A nanobody against a Crp/Fnr family regulator

The target is a Crp/Fnr family transcriptional regulator from Rubinisphaera, possibly a single domain of it.

Target sequence: MYECETNVANCPIFRDMSEQEREAVFQLCEIREFRRGVSVLIEGNDHPHGVWTIRSGHCEVVHQSPEVGEKQVNFLHSGAIFGEISFFDPRPHSATVRVVEPAELLFFPTEALTELQESQPRAAQQFILNMGRIMAQKLRRIDARLLAEMVVTAGLPSSR

Starting nanobody, numbered sequentially: EVQLVESGGGLVQPGGSLRLSCAASGGDTDLDVVGWFRQAPGKEREFVAAIDVDVGYTAYADSVKGRFTISADNSKNTAYLQMNSLKPEDTAVYYCAKDDDGEWSDWGQGTLVTVSS

In silico complex, binder last:
């Protein structure tokens, strides 16, 4: 997804949008830059509410475990989104997202969705669909990993 | 599901070269975006290089720019990392992964590179 870094129109969150629709979403976004080491989201915190898209740079997703302390659970780069779970189901953030290489991010505040729905309802619909597609892909990847681990635990061949 | 297998690691002297391979099999074997990562003992996994085959973009960590070159051959479903001018601090297990909408997934098992005189 380094296409997203070179042209914001290629970010997965803007998939299947017209230029007018992408501009409507982008105008409601904030561009934010972060240096290495900054936590954009902190596990357990209730804010900020919204969806983040990575234009450039790298982030890590980490979770605190009583047994092992901080554990890396994912790596994110250009094109990734995060904060989408809390966007749809408002709860304290489930993980910390920390910048590991200087990054430029787009932030779509949760409150901006209502404004988008009023001004460009098709863009709002497509924005939500794109987040849903991204979440479905994440879920499929998690399911595949769990199945592979069950096969290994059961002593079956490790191919799928 | 797609599986990635790294190969080409080994022991090399400082200043030497190695070429790592990342071969895709099973599932969707097309290489759209592939990344290389490494993990030295006692350290967290860090980004090394990535290639977007369709657009032709490459990205490198600052620590390897000018020394490492990433490439891909989709006819062989294989990505490569050419490592030149190797240093002891390049010693690590090297992993490849595929992109899934900005998340790295389908991690390989890793191949060990040791740079030591």
């Amino acid at each position: 997804m380094y296409e997203c870094e070179t042209n914001v129109a290629n970010c997965p969150i803007f998939r299947d949008m017209s230029e007018q629709e992408r501009e409507a979403v982008f105008q409601l976004c904030e561009i934010r830059e972060f240096r290495r080491g900054v936590s954009v989201l902190i596990e357990g915190n209730d804010h900020p509410h919204g969806v983040w898209t990575i234009r450039s740079g790298h982030c890590e997703v980490v979770h605190q475990s009583p047994e092992v302390g901080e554990k890396q659970v994912n790596f994110l780069h250009s094109g990734a989104i995060f904060g989408e779970i809390s966007f749809f189901d408002p709860r304290p953030h489930s993980a910390t997202v920390r910048v590991v290489e200087p990054a430029e991010l787009l932030f779509f505040p949760t409150e901006a969705l209502t404004e988008l729905q009023e001004s460009q309802p098709r863009a709002a619909q497509q924005f939500i669909l794109n987040m849903g597609r991204i979440m479905a892909q994440k879920l499929r990847r998690i399911d595949a990993r769990l199945l592979a681990e069950m096969v290994v635990t059961a002593g079956l061949p490790s191919s799928r | 599901e797609v599986q990635l297998v790294e190969s080409g690691g080994g022991l090399v002297q400082p200043g030497g070269s190695l070429r790592l391979s990342c071969a895709a099999s099973g599932g969707d074997t097309d290489l759209d975006v592939v990344g290389w990562f490494r993990q030295a003992p006692g350290k967290e996994r860090e980004f090394v290089a990535a290639i977007d085959v369709d657009v032709g973009y490459t990205a490198y960590a600052d620590s390897v720019k000018g020394r490492f070159t990433i490439s891909a051959d989709n006819s062989k479903n294989t990505a490569y990392l050419q490592m030149n001018s190797l240093k002891p601090e390049d010693t690590a297990v090297y992993y490849c992964a595929k992109d899934d909408d900005g998340e790295w997934s389908d991690w390989g098992q890793g191949t060990l590179v040791t740079v030591s005189s």

Every structure, gain and loss described here is a computed estimate, not a measurement.

1. Does D100E+D101L improve, impair or maintain binding? Prediction: it likely improves it. The starting nanobody has no reliable placement on the target, but this variant does. In CDR3, E100 forms a salt bridge and a backbone hydrogen bond with target R141, while L101 rests against target Q137. Glutamate's extra reach may help it meet the arginine. This design becomes the parent, the basis for further swaps.

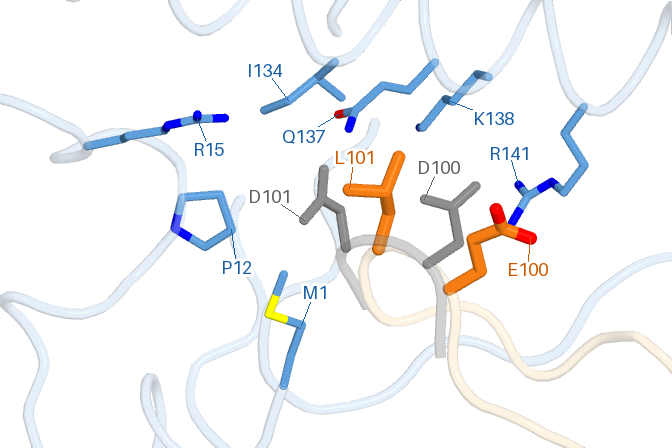
D100E+D101L near target Q137 and R141, with old side chains gray, new ones orange and target residues blue. Only one of the repeated predictions is pictured each time, with dashes for its possible hydrogen bonds; the description keeps to bonds found in a majority of the models.

2. Is D99S+E103W a gain, a loss or a wash? Prediction: a gain. S99 keeps aspartate's hydrogen bond to target H77, and binder D52 takes over bonding to the target's M1 backbone. W103 gives up glutamate's salt bridge to target R141 and hydrogen bond to N74, lying instead against N74, L76 and K138. Burying a broad ring plausibly repays those losses. Both swaps stay.

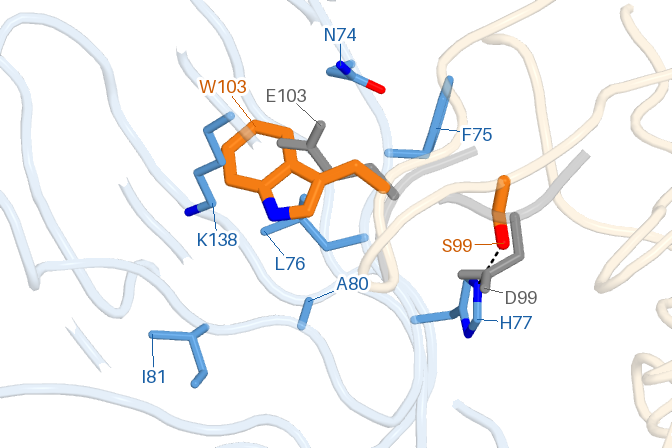
D99S+E103W beside target N74, L76, H77 and K138.

3. Would you expect Y57Q+W104Y to strengthen, weaken or preserve binding? Prediction: it strengthens it, by this estimate. In CDR2, Q57 trades tyrosine's contacts with target Y2, E5 and T6 for a hydrogen bond to T6. Y104 retains tryptophan's hydrogen bonds to target H58 and the F75 backbone, and now packs against H58 as well as F75 and H77. Binder V33, F47 and W103 gain contacts while A50 loses one, suggesting a small resettling. This is the new parent.

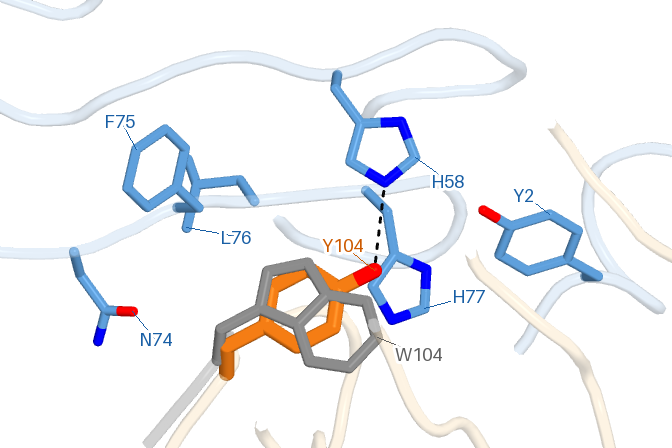
W104Y among target H58, F75 and H77.

4. Is V33R+D52A likely to gain or lose affinity? Prediction: likely to lose it. In CDR1, R33 makes a salt bridge with target E3 but abandons valine's contact with H77. Position 52 only grazes the target before and after, and binder W103 loses touch with target A80. The new charge pair may be worth less than the lost packing. The parent stands.

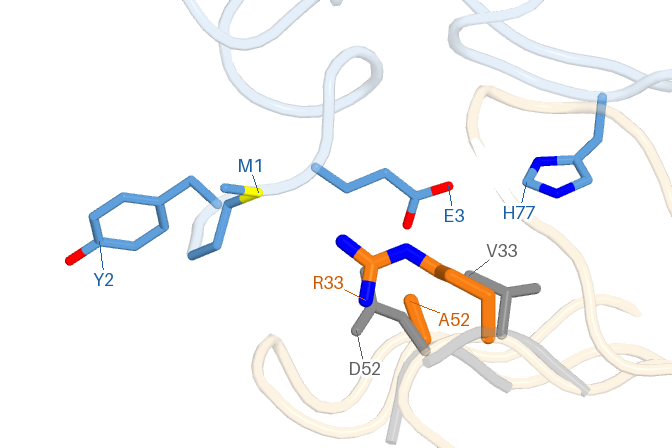
V33R+D52A near target E3 and H77.

5. Does D52T+Y104L damage the interface? Prediction: yes, binding likely suffers badly. No dependable pose emerges. D52 is marginal in the parent, so suspicion falls on leucine, which has neither tyrosine's flat ring nor a group to hydrogen-bond with target H58. Neither swap is kept.

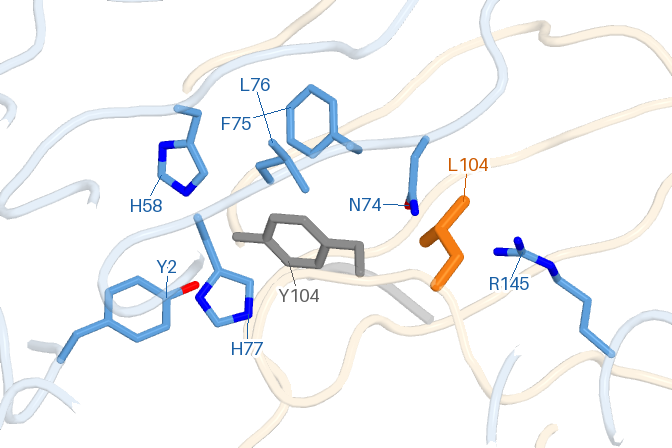
Y104L with target H58, F75 and H77.

6. Will G102V+W103I improve binding, impair it or leave it alone? Prediction: it likely impairs it severely, leaving the pose uncertain. The parent's G102 bonds backbone to backbone with target H77, while W103 touches N74, L76, A80 and K138 and hydrogen-bonds to the I81 backbone. Valine may crowd this close approach, and isoleucine cannot replace tryptophan's surface or ring NH. The pair is dropped.

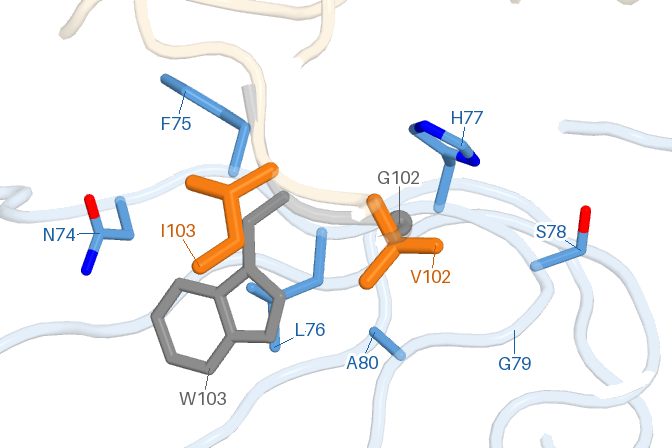
G102V+W103I beside target L76, H77 and A80.

7. Gain, loss or wash for L101F+Y104V? Prediction: a heavy loss, with no trustworthy placement. The parent's L101 lies against target P12, I134 and Q137, where phenylalanine might fit poorly. Valine at 104 again removes the ring and its hydrogen bond to target H58. Either could be responsible, and the parent remains.

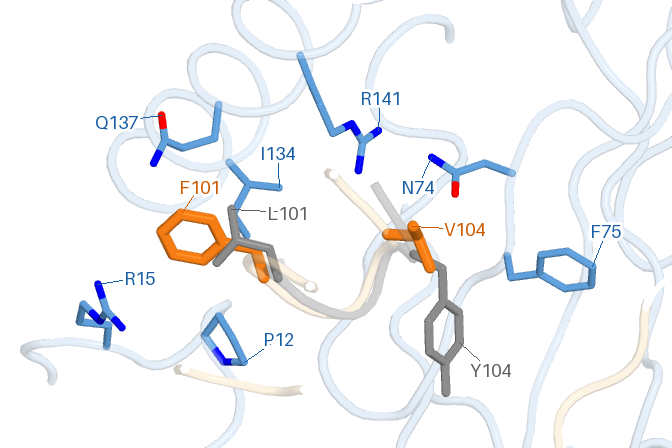
L101F+Y104V near target P12, F75, I134 and Q137.

8. What is your estimate for L101D+S105N: stronger, weaker or unchanged? Prediction: stronger binding. Restoring the original aspartate exchanges leucine's packing for a salt bridge with target R141, although binder D106 loses its own bridge to that arginine. Where serine only brushed target R141 and R145, N105 packs against the first and makes a backbone hydrogen bond with the second. Polar partners seem to suit this basic helix, and leucine looks dispensable to the gain in step 1. Both swaps enter the parent.

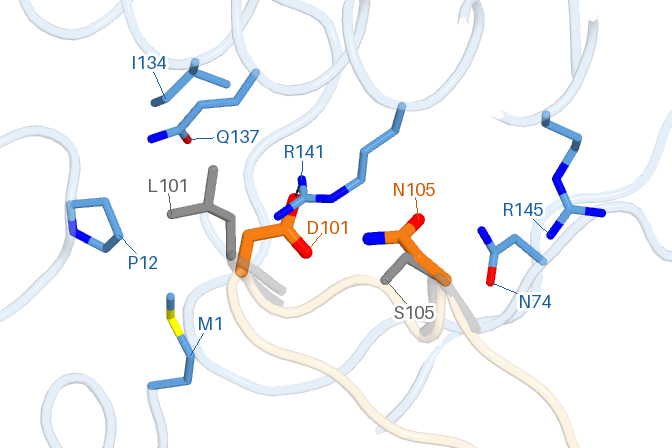
L101D+S105N beside target R141 and R145.

9. Should T58H+G102L gain or lose affinity? Prediction: it likely loses a great deal, and the pose becomes unreliable. Binder T58, in CDR2, scarcely reaches target Y2. The likelier culprit is leucine, adding bulk where glycine's backbone meets target H77. The parent is retained.

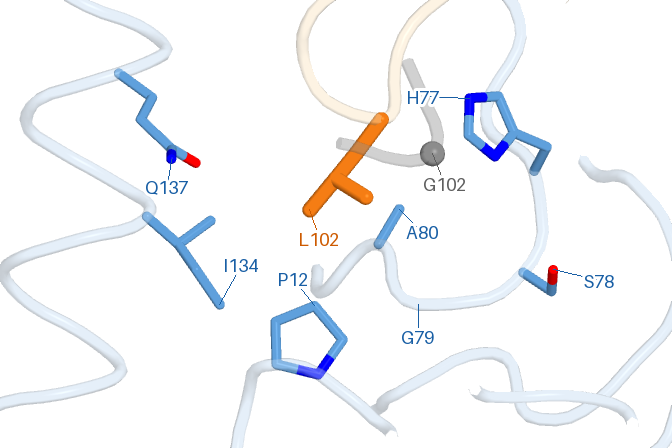
G102L near target H77, S78 and G79.

10. Is the interface harmed by D52T+Y104F? Prediction: yes, binding likely suffers greatly. Here a pose survives. T52 touches target Y2 as aspartate does. F104 keeps the backbone bond to target F75 and the packing with F75 and H77, but loses all contact with H58, despite which it and N105 gain hydrogen bonds to target N74. The missing hydroxyl is a plausible cause, although D52T is never tested alone. Both swaps are discarded.

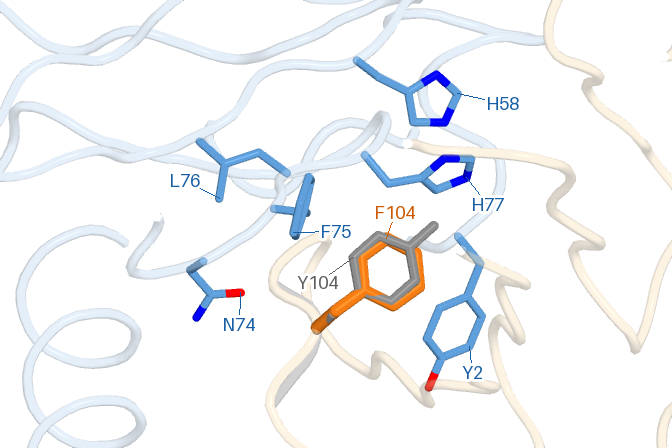
Y104F among target H58, N74, F75 and H77.

11. Does S99N+E100I improve, impair or maintain binding? Prediction: it likely impairs it sharply, with no convincing pose. Isoleucine cannot form glutamate's salt bridge to target R141, and asparagine may not reproduce serine's fit against target H77. The parent carries on.

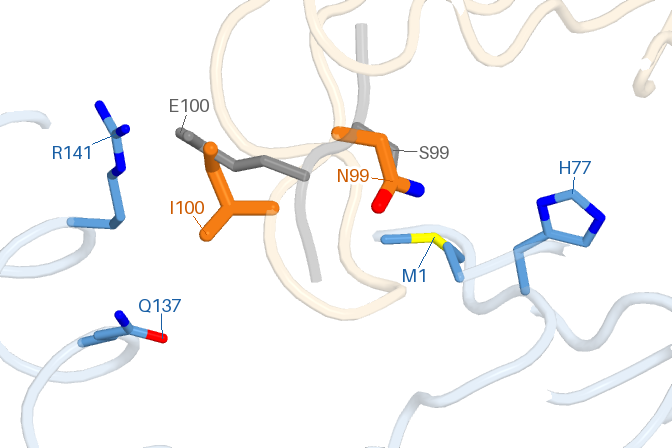
S99N+E100I near target H77 and R141.

12. Is E100G+G102D a gain, a loss or a wash? Prediction: a large loss, without a settled placement. Glycine removes the side chain that pairs with target R141, while aspartate puts charge and bulk at the backbone contact with target H77. The acid apparently cannot simply move along the loop. Neither swap stays.

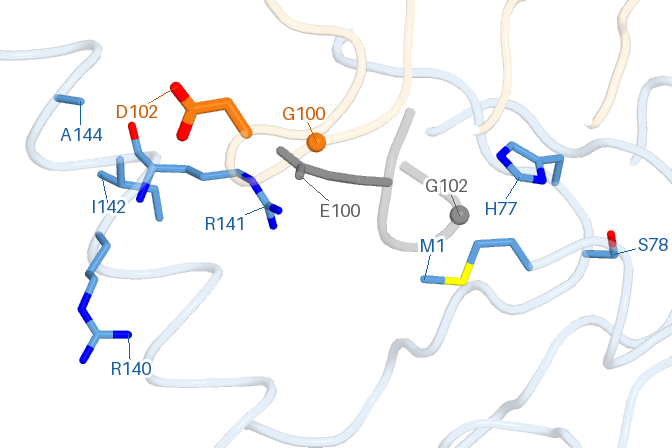
E100G+G102D laid onto the parent's pose, near target H77 and R141.

13. Do you expect S99E+G102Y to strengthen, weaken or preserve binding? Prediction: it weakens it greatly, by this estimate. The pose is again doubtful. Both swaps enlarge small residues that hydrogen-bond to target H77, so crowding is a reasonable inference. The parent is unchanged.

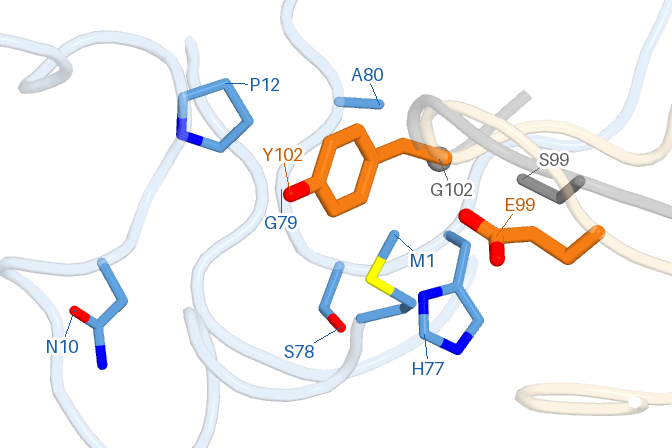
S99E+G102Y near target H77, S78 and G79.

14. Is affinity likely to rise or fall with S99P+Y104E? Prediction: likely to fall steeply, with no reliable pose. Proline lacks serine's hydroxyl for target H77 and constrains the loop. Glutamate replaces the ring lying against target F75 and H77 with a charge that may be costly to bury. The pair is set aside.

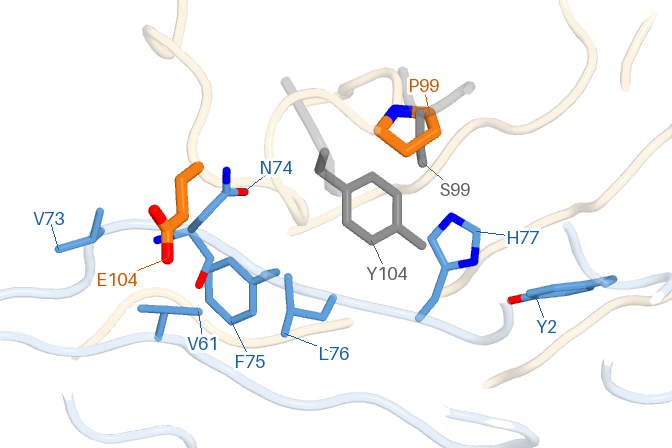
S99P+Y104E laid onto the parent's pose, near target F75 and H77.

15. Does V33L+Y104R damage the interface? Prediction: yes, binding likely suffers severely, and no placement is dependable. Leucine enlarges valine's side chain beside target H77. Arginine can donate hydrogen bonds, but is probably too flexible and charged to replace tyrosine against target H58 and F75. The parent holds.

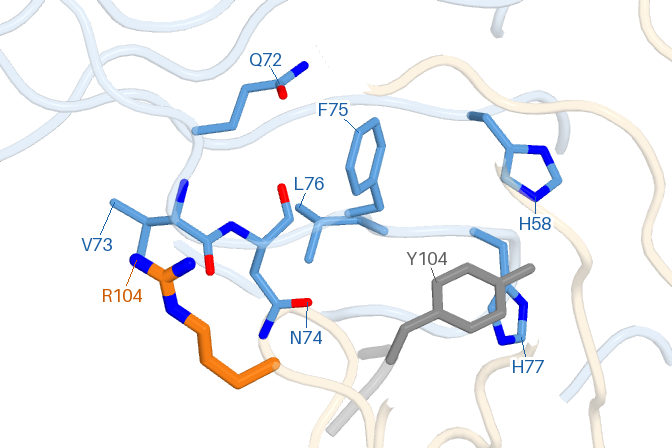
Y104R laid onto the parent's pose, near target H58, F75 and H77.

The best design comes from step 8 and carries Y57Q+D99S+D100E+E103W+W104Y+S105N. It has a confidently modelled interface and is predicted to bind far better than the start.

Final sequence: EVQLVESGGGLVQPGGSLRLSCAASGGDTDLDVVGWFRQAPGKEREFVAAIDVDVGQTAYADSVKGRFTISADNSKNTAYLQMNSLKPEDTAVYYCAKSEDGWYNDWGQGTLVTVSS

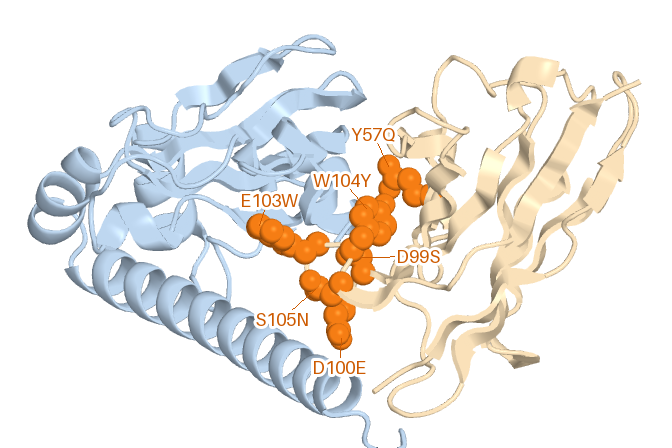
The final complex, with the target pale blue, the binder pale orange and side chains that differ from the start as orange spheres.

What does this target want? The predictions favor a CDR3 that pairs its backbone with target F75 and H77, using small S99, flexible G102 and a ring at 104 that can hydrogen-bond to target H58. Tyrosine is preferred there, with tryptophan also workable. They favor broad W103 against target V61, N74, L76, A80, F82 and K138, acids at 100 and 101 for target R141, and polar N105 toward R141 and R145.

Around that core, binder V33 meets target H77 and Q57 bonds to target T6, while framework F37, R45 and W107 pack against target F75. Binder E44 sits near target E60 and E70, a possible repulsion left untested.

The predictions argue against adding a side chain at 102, removing the acid at 100, or replacing the rings at 103 and 104 with aliphatic or charged groups. Because every swap comes paired with another, these preferences remain inferences.